Engineer: What surface of the target does this binder cover?

Analyst: The target is a DUF2487 family protein from Enterobacterales. The three-helix, 69-residue minibinder covers hydrophobic helical faces bordered by lysines, along with polar groups on neighboring strands. All structures and outcomes here are computed predictions, with no binding measurements behind them.

Engineer: The target sequence is: MLRIDESEFPLVWLIQVDQMENSSSQSEAYDNSFVQLEKILDKKIPFVIISATEFEDEEQHEHSKEEKMKLALWLKKNRVSVKKYIIAQIQIVPENKQSIILKGFVKAFSKFWGYPMLIVSDKDSAIVKANNLLNNIK

The binder's first parent sequence is: DEEEELEVLEELEEAEEEDEDDEDSIFDPRFIRIMARIVKKMLKQNKKGQFSSSMQLQIRIMAEFVENN

Computed backbone of the complex, before any changes:
């Protein structure tokens, strides 16, 4: 389950959490994350997403077919806002894991999702890149 | 294997030059075929724990899109 941390807005962090407080099901917890993201988009202020890498989350069927369809439908509904206010998603990938096909994925990502993905090798680089992007929107 | 990855990247770059100005370009059969190859290789190279859960979800959504189109 992903947690959206907006405490450093306009830096918005995606952090994985293992436990869902007060969740009666994974589907309900997933829907709450979409509501939070919609509230962030409703601020109408450009922001940058930073995805923290979790190397130990490997054996979960982390996403059901229902969860994948809900996210796809959510994106169709919100594509205009997503394109307008998400400056980039910065994904932390260790340098030795940055393959050629990842470069191709980044290009397809931009076309499919409507905002660019940028690859950095560590958290400090992610913060620097995010601040540079935010400073350039004016 | 690296050579095949380069072929996919080059084919994607060629397709982008041809269809850059179309909002419906994600439904272009050429893009869908290229994206199918990319996400298949991403899933193979996603050794458990290499990518965040959000990125894994985004890869799988793109894979489902290509399967349905």
């Amino acid at each position: 389950m992903l947690r959206i941390d907006e405490s450093e807005f306009p830096l918005v962090w995606l952090i994985q959490v293992d436990q869902m407080e007060n969740s009666s099901s994974q589907s309900e917890a997933y829907d709450n994350s979409f509501v939070q993201l919609e509230k962030i988009l409703d601020k109408k202020i450009p922001f940058v997403i930073i995805s923290a890498t979790e190397f130990e989350d490997e054996e979960q069927h982390e996403h059901s077919k229902e969860e994948k369809m809900k996210l796809a439908l959510w994106l169709k509904k919100n594509r205009v806002s997503v394109k307008k206010y998400i400056i980039a998603q910065i994904q932390i990938v260790p340098e030795n894991k940055q393959s050629i096909i990842l470069k191709g994925f980044v290009k397809a990502f931009s076309k499919f999702w409507g905002y660019p993905m940028l690859i950095v090798s560590d958290k400090d680089s992610a913060i620097v890149k995010a601040n540079n992007l935010l400073n350039n929107i004016k | 294997d690296e050579e095949e990855e380069l072929e996919v990247l080059e084919e994607l770059e060629e397709a982008e030059e041809e269809d850059e100005d179309d909002e419906d370009s994600i439904f272009d059969p050429r893009f869908i075929r290229i994206m199918a190859r990319i996400v298949k290789k991403m899933l193979k190279q996603n050794k458990k724990g290499q990518f965040s859960s959000s990125m894994q979800l985004q890869i799988r959504i793109m894979a489902e899109f290509v399967e349905n189109n």

True or false: binder mutation Leu12→Ala changes predicted binding very little.

Analyst: True, so the parent sequence stays. Alanine in the first helix still rests against target Gly104 and Lys107. A new hydrogen bond from the binder's backbone to target Lys111 may offset contacts lost elsewhere along this helix.

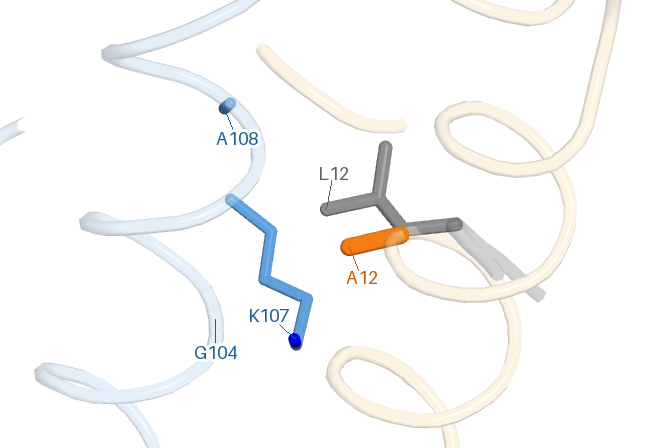
Leu12→Ala is shown with the old side chain gray, the new one orange, and target Gly104, Lys107 and Ala108 blue. Throughout, dashed lines are the polar contacts of just the one model drawn; the text goes by what most predictions agree on, which may be fewer bonds.

Engineer: Would you classify binding with Gly49→Phe and Leu57→Ser as increased, decreased or unchanged?

Analyst: About unchanged in the prediction, and neither is kept. The loop phenylalanine reaches target Lys97, while serine in the third helix trades leucine's contacts with target Tyr30, His63 and Leu71 for Leu2. Gains and losses may cancel.

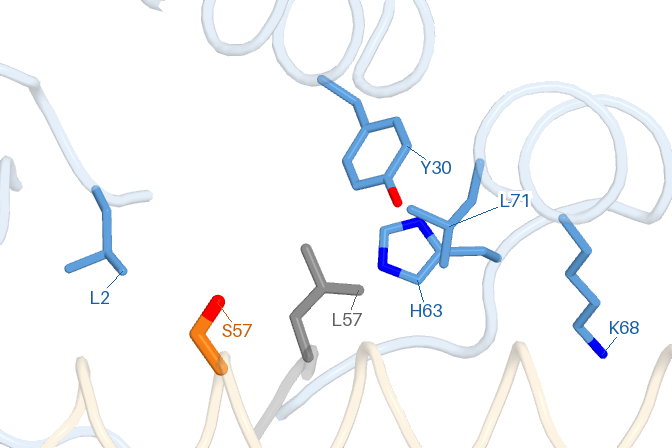
Leu57→Ser is shown with target Leu2, Tyr30, His63 and Leu71.

Engineer: Is binding gained or reduced with Glu16→Leu and Leu57→Arg?

Analyst: Predicted binding is gained, and both enter the parent sequence. In the first helix, glutamate only grazes target Lys107, whereas leucine lies against Lys111, plausibly using its hydrocarbon stem. Arginine makes the same contact trade as serine at position 57. Neither mutation can be credited alone.

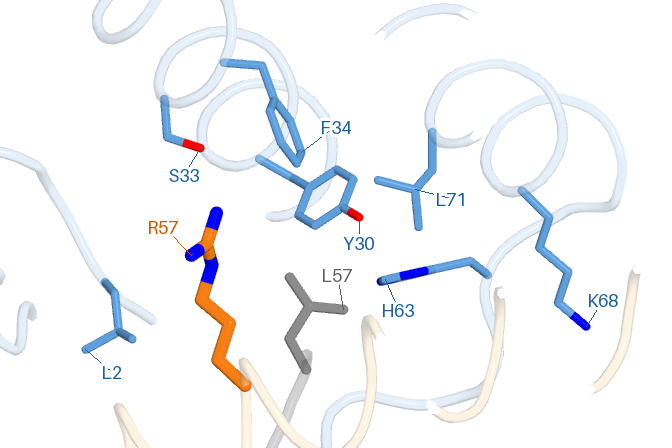
Leu57→Arg is shown with target Leu2, Tyr30, Ser33 and Leu71.

Engineer: Do Glu2→Met and Ser25→Glu raise, lower or preserve binding?

Analyst: They lower it in the model and are dropped. Methionine near the binder's tip keeps the contact with target Ile100. The loop glutamate touches target Lys111 but loses serine's hydrogen bond to it, which may outweigh a new salt bridge from binder Glu23 to target Lys83.

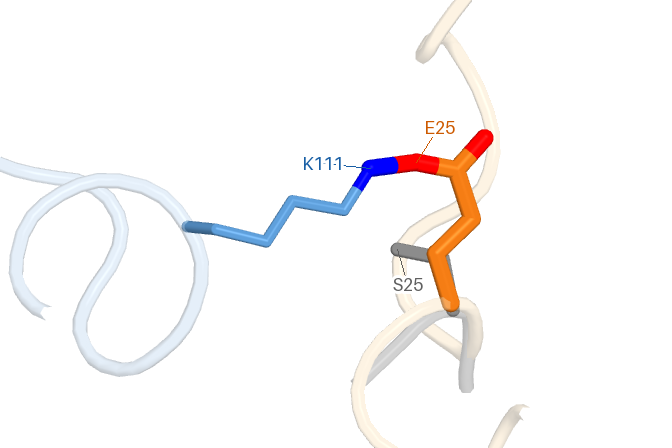
Ser25→Glu is shown with target Lys111.

Engineer: Are Met42→Gln and Phe65→Gln likely to strengthen binding?

Analyst: No, they are predicted to weaken it greatly, so the parent sequence stands. There, second-helix Met42 lies against target Ile101, Leu102 and Phe105, and third-helix Phe65 against target Leu75 and Phe112. Polar amides may suit these oily patches poorly, but the variant cannot be placed reliably.

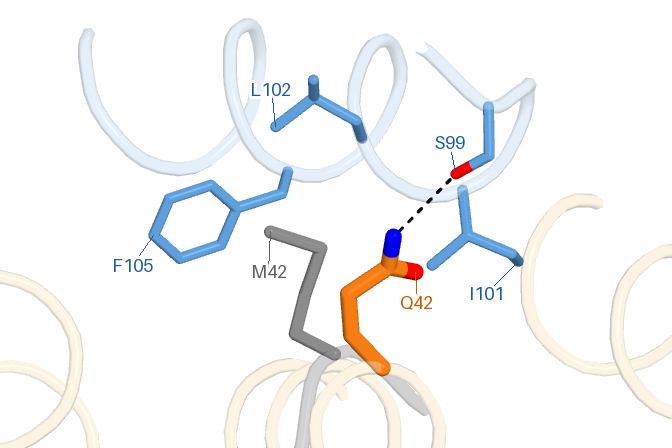
Met42→Gln is shown with target Ile101, Leu102 and Phe105.

Engineer: Is the variant with Gln56→Pro and Phe65→Gln an improvement over the parent sequence?

Analyst: No, it's a large predicted step backward and is discarded. Binder Gln56 only brushes target Glu56 and Glu58, but proline could distort the third helix. The variant's placement is uncertain, and Phe65→Gln, shared with the previous trial, could also be responsible.

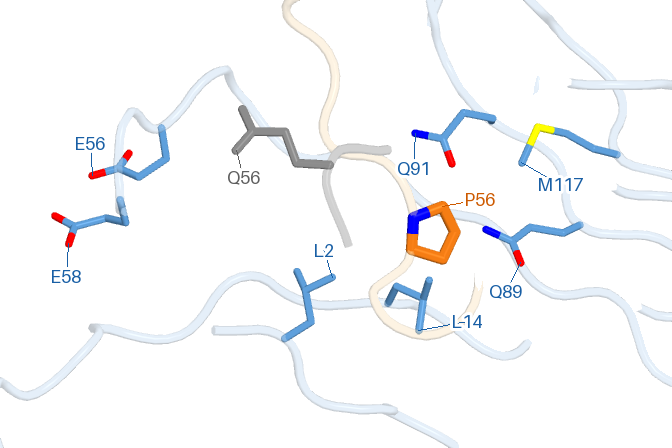
Gln56→Pro, overlaid on the parent sequence's pose, is shown with target Glu56, Glu58 and Gln91.

Engineer: True or false: Ile38→His with Gln58→Pro changes binding very little.

Analyst: False; predicted binding deteriorates sharply, and neither is kept. Second-helix Ile38 fits against target Ile101, Gly104 and Phe105, while binder Gln58 touches target Phe105 and Phe109 and hydrogen-bonds to Trp113. No dependable arrangement emerges for the variant; added polarity and a proline within the third helix are both plausible causes.

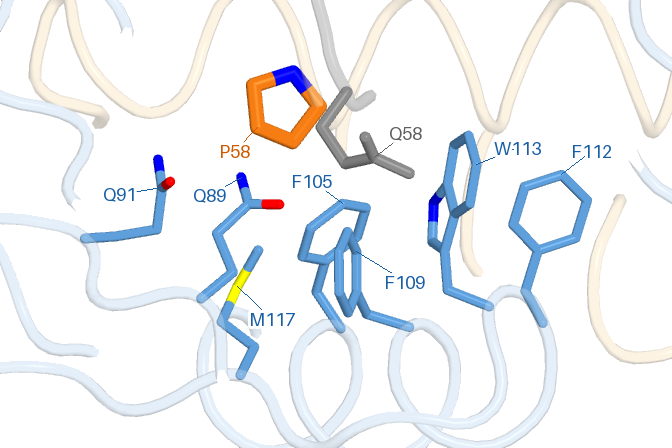
Gln58→Pro is shown with target Phe105, Phe109 and Trp113.

Engineer: How would you classify binding with Glu5→Lys and Phe51→Val?

Analyst: Greatly decreased in the prediction, so both are dropped. Lysine in the first helix still touches target Ile100 and Ile101 but loses glutamate's hydrogen bond to the Ile101 backbone. The loop valine gives up a faint contact with target Phe55. First-helix contacts with target Lys107 also rearrange, suggesting that this helix sits less well.

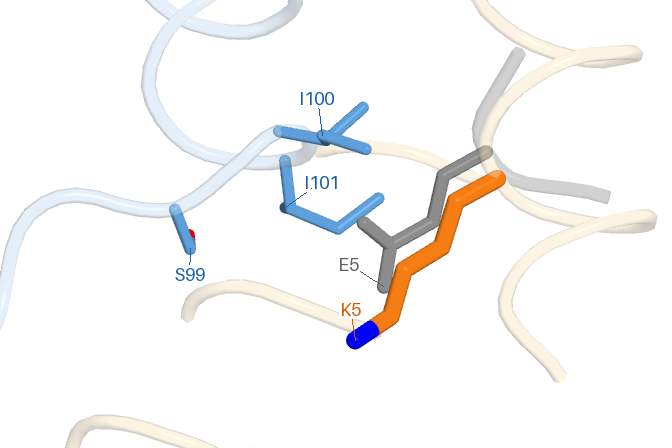
Glu5→Lys is shown with target Ser99, Ile100 and Ile101.

Engineer: Is binding gained or reduced with Lys47→Arg?

Analyst: Neither; predicted binding is about the same, and lysine stays. Neither side chain holds a lasting target contact from this second-helix position, which probably explains why the swap matters little.

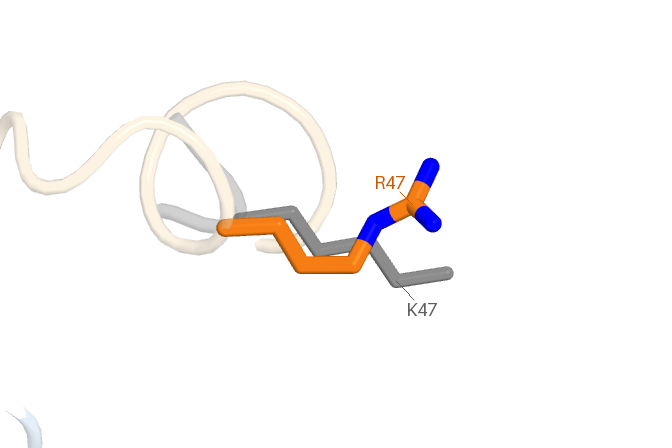
Lys47→Arg is shown with no target residue near enough to draw.

Engineer: Do Glu13→Gln and Gln56→Trp raise, lower or preserve binding?

Analyst: They lower predicted binding and are not kept. Neutral glutamine in the first helix still touches target Lys107 but forfeits the salt bridge. Tryptophan gains contact with target Gln60 and a hydrogen bond to the Glu58 backbone, while binder Ser54 loses its bonds to target Thr53 and Gln91. The polar losses may dominate.

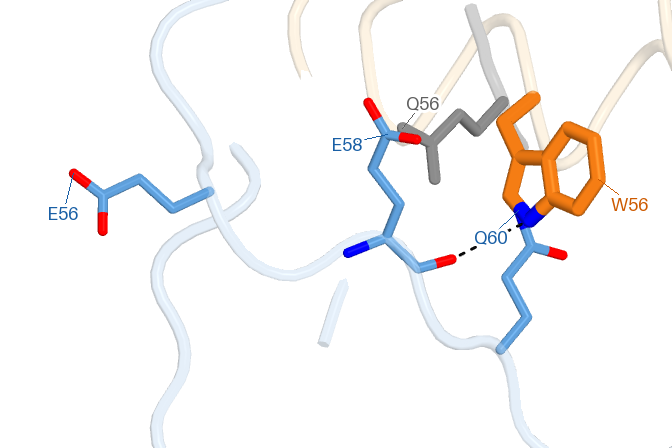
Gln56→Trp is shown with target Glu56, Glu58 and Gln60.

Engineer: Is Glu64→Asp likely to strengthen binding?

Analyst: Yes, the prediction favors it, and it joins the parent sequence. This third-helix acid keeps its hydrogen bond to target His63 and its contact with Lys68, and adds a bond to Tyr30. The shorter side chain apparently positions the same charge better. Binder Ser53 also gains a backbone hydrogen bond with target Glu54.

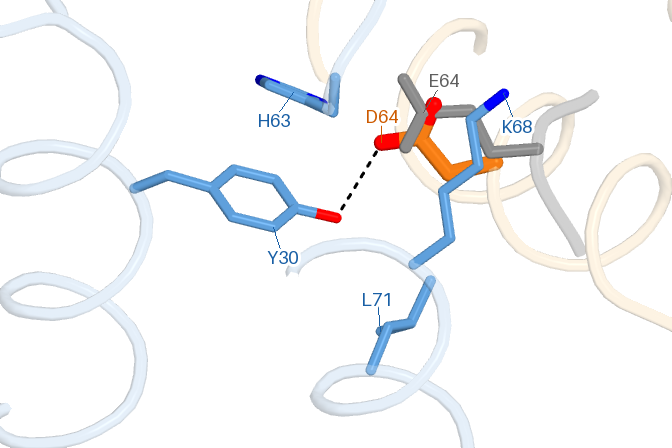
Glu64→Asp is shown with target Tyr30, His63 and Lys68.

Engineer: Does Phe27→Tyr with Ser53→Ala improve on the parent sequence?

Analyst: No, predicted binding is on par, and neither is adopted. The loop tyrosine only skims target Lys76, which phenylalanine rests against. Alanine at the start of the third helix loses hydrogen bonds to target Gln16 and Glu54. The contacts don't explain why this costs so little.

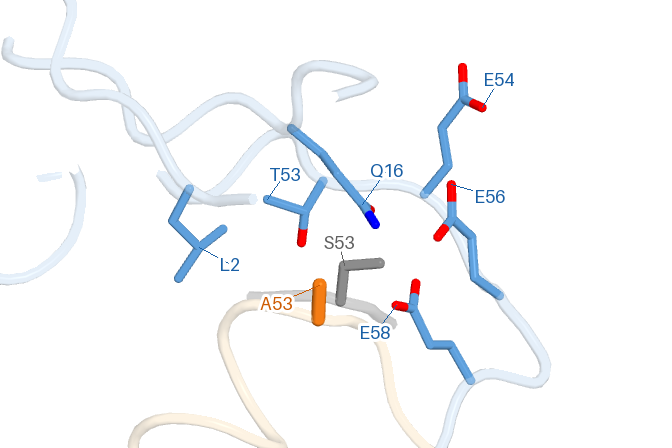
Ser53→Ala is shown with target Gln16, Thr53 and Glu54.

Engineer: True or false: Ser53→Ala alone changes binding very little.

Analyst: True in the model, and serine stays. The same hydrogen bonds disappear, so they seem dispensable, perhaps because binder Ser54 gains one to target Ser51. By comparison, Phe27→Tyr appears roughly neutral in the previous trial.

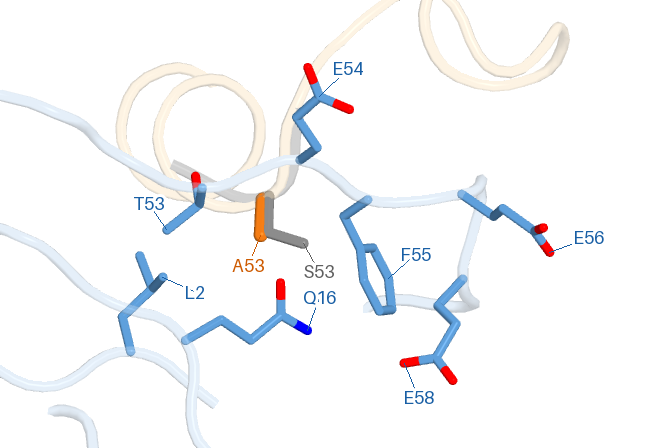
Ser53→Ala is shown with target Gln16, Glu54 and Phe55.

Engineer: Is binding increased, decreased or unchanged with Phe27→Leu and Ile61→Trp?

Analyst: Decreased, by prediction, so the parent sequence stands. Leucine loses the loop's contact with target Lys76. Tryptophan in the third helix keeps target Phe34, Leu71 and Trp113 but exchanges Phe112 for Tyr30. Its bulk may shift the helix, as binder Ser54 also loses a bond to target Thr53.

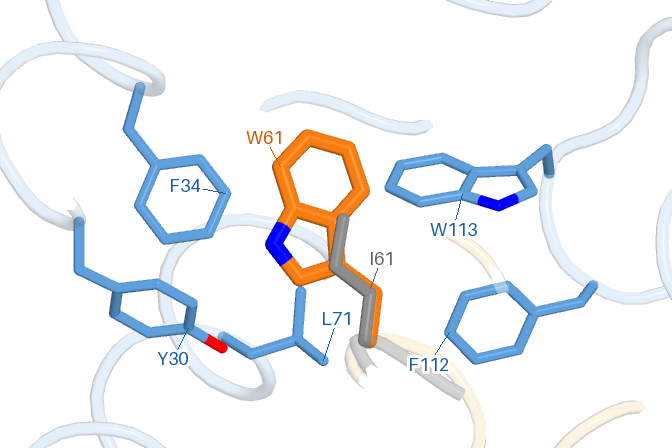
Ile61→Trp is shown with target Tyr30, Phe34, Phe112 and Trp113.

Engineer: Is binding gained or reduced with Ser52→Asp and Phe65→His?

Analyst: Gained in the model, and both are carried forward. The loop aspartate retains serine's contacts with target Phe55 and Gln91 and adds a hydrogen bond to Thr53, while binder Ser54 gains bonds to target Ser51 and Gln89. Histidine keeps target Phe112 but releases Ala72 and Leu75. The richer polar network may explain the gain, though this trial isolates neither mutation.

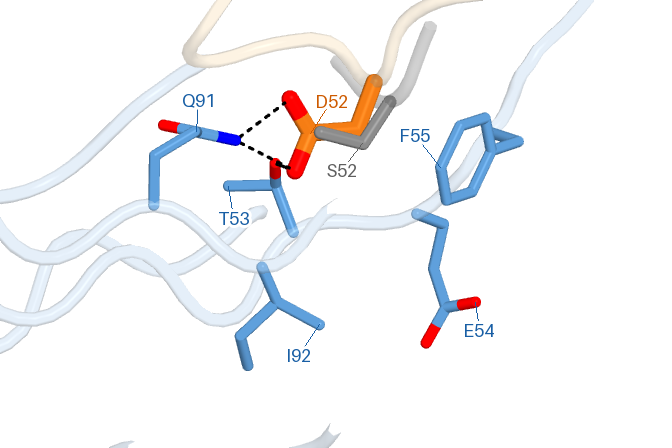
Ser52→Asp is shown with target Thr53, Phe55 and Gln91.

Engineer: Do Phe27→Tyr and Asn46→Ala raise, lower or preserve binding?

Analyst: They raise predicted binding, and both join the parent sequence. Tyrosine grazes target Leu75, whereas phenylalanine now has no stable contact, and binder Ile26 also settles against Leu75. Alanine in the second helix gives up a marginal contact with target Gln60. These small changes don't clearly explain the gain.

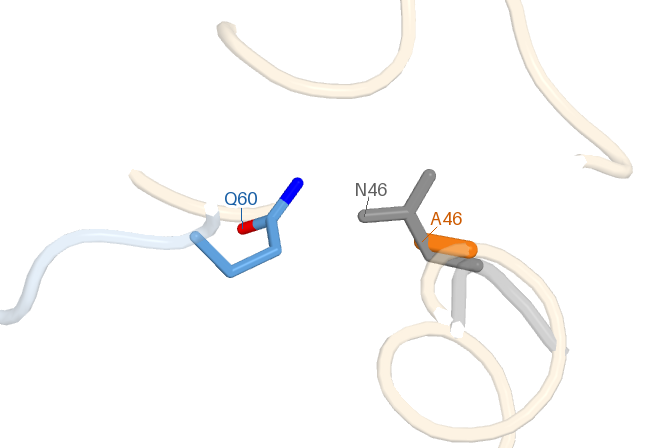
Asn46→Ala is shown with target Gln60.

Engineer: Are Glu5→Ile and Ile38→Asn likely to strengthen binding?

Analyst: No, they are expected to weaken it severely, and both are dropped. Isoleucine's side chain cannot reproduce glutamate's hydrogen bond to the target Ile101 backbone, and asparagine is polar where binder Ile38 meets target Ile101 and Phe105. Either could matter, but the variant has no trustworthy placement.

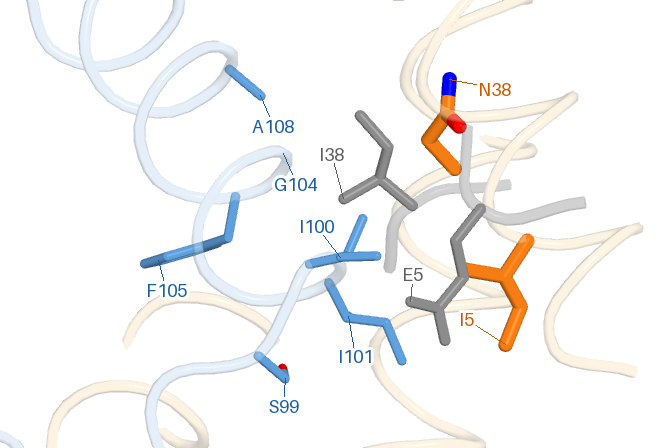
Ile38→Asn and Glu5→Ile are shown with target Ile100, Ile101 and Phe105.

Engineer: Which design is best overall?

Analyst: The one carrying Glu16→Leu, Phe27→Tyr, Asn46→Ala, Ser52→Asp, Leu57→Arg, Glu64→Asp and Phe65→His. It is predicted to bind far better than the starting design, with a confidently modelled interface.

Its sequence is: DEEEELEVLEELEEALEEDEDDEDSIYDPRFIRIMARIVKKMLKQAKKGQFDSSMQRQIRIMADHVENN

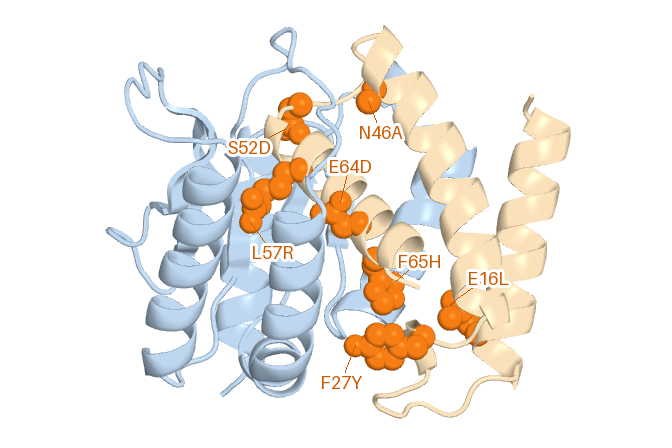
The final complex is shown with the target pale blue, the binder pale orange, and side chains that differ from the start as orange spheres.

Engineer: What does this target want from a binder?

Analyst: The predictions favor a hydrophobic center, with binder Ile38, Met42, Ile61 and Met62 covering the patch formed by target Ile101, Phe105, Phe112 and Trp113. Nearby, they accommodate leucine at binder position 16 against target Lys111, and a ring, phenylalanine or histidine, at binder position 65 against target Phe112.

Around that center, they favor well-placed polar groups: binder Glu5 at the target Ile101 backbone, binder Glu13 at target Lys107, binder Ser25 at target Lys111, binder Asp52 and Ser54 at target Thr53 and Gln91, and binder Asp64 at target Tyr30 and His63. Only Asp64's benefit is isolated by a single mutation. Binder positions 12, 47, 53 and 57 appear more tolerant.

The predictions disfavor proline in the binder's third helix, polar replacements at 38 or 42, glutamine at 65, tryptophan at 56 or 61, and loss of the acids at 5 or 13. Each of these warnings comes from paired mutations, so individual blame remains uncertain.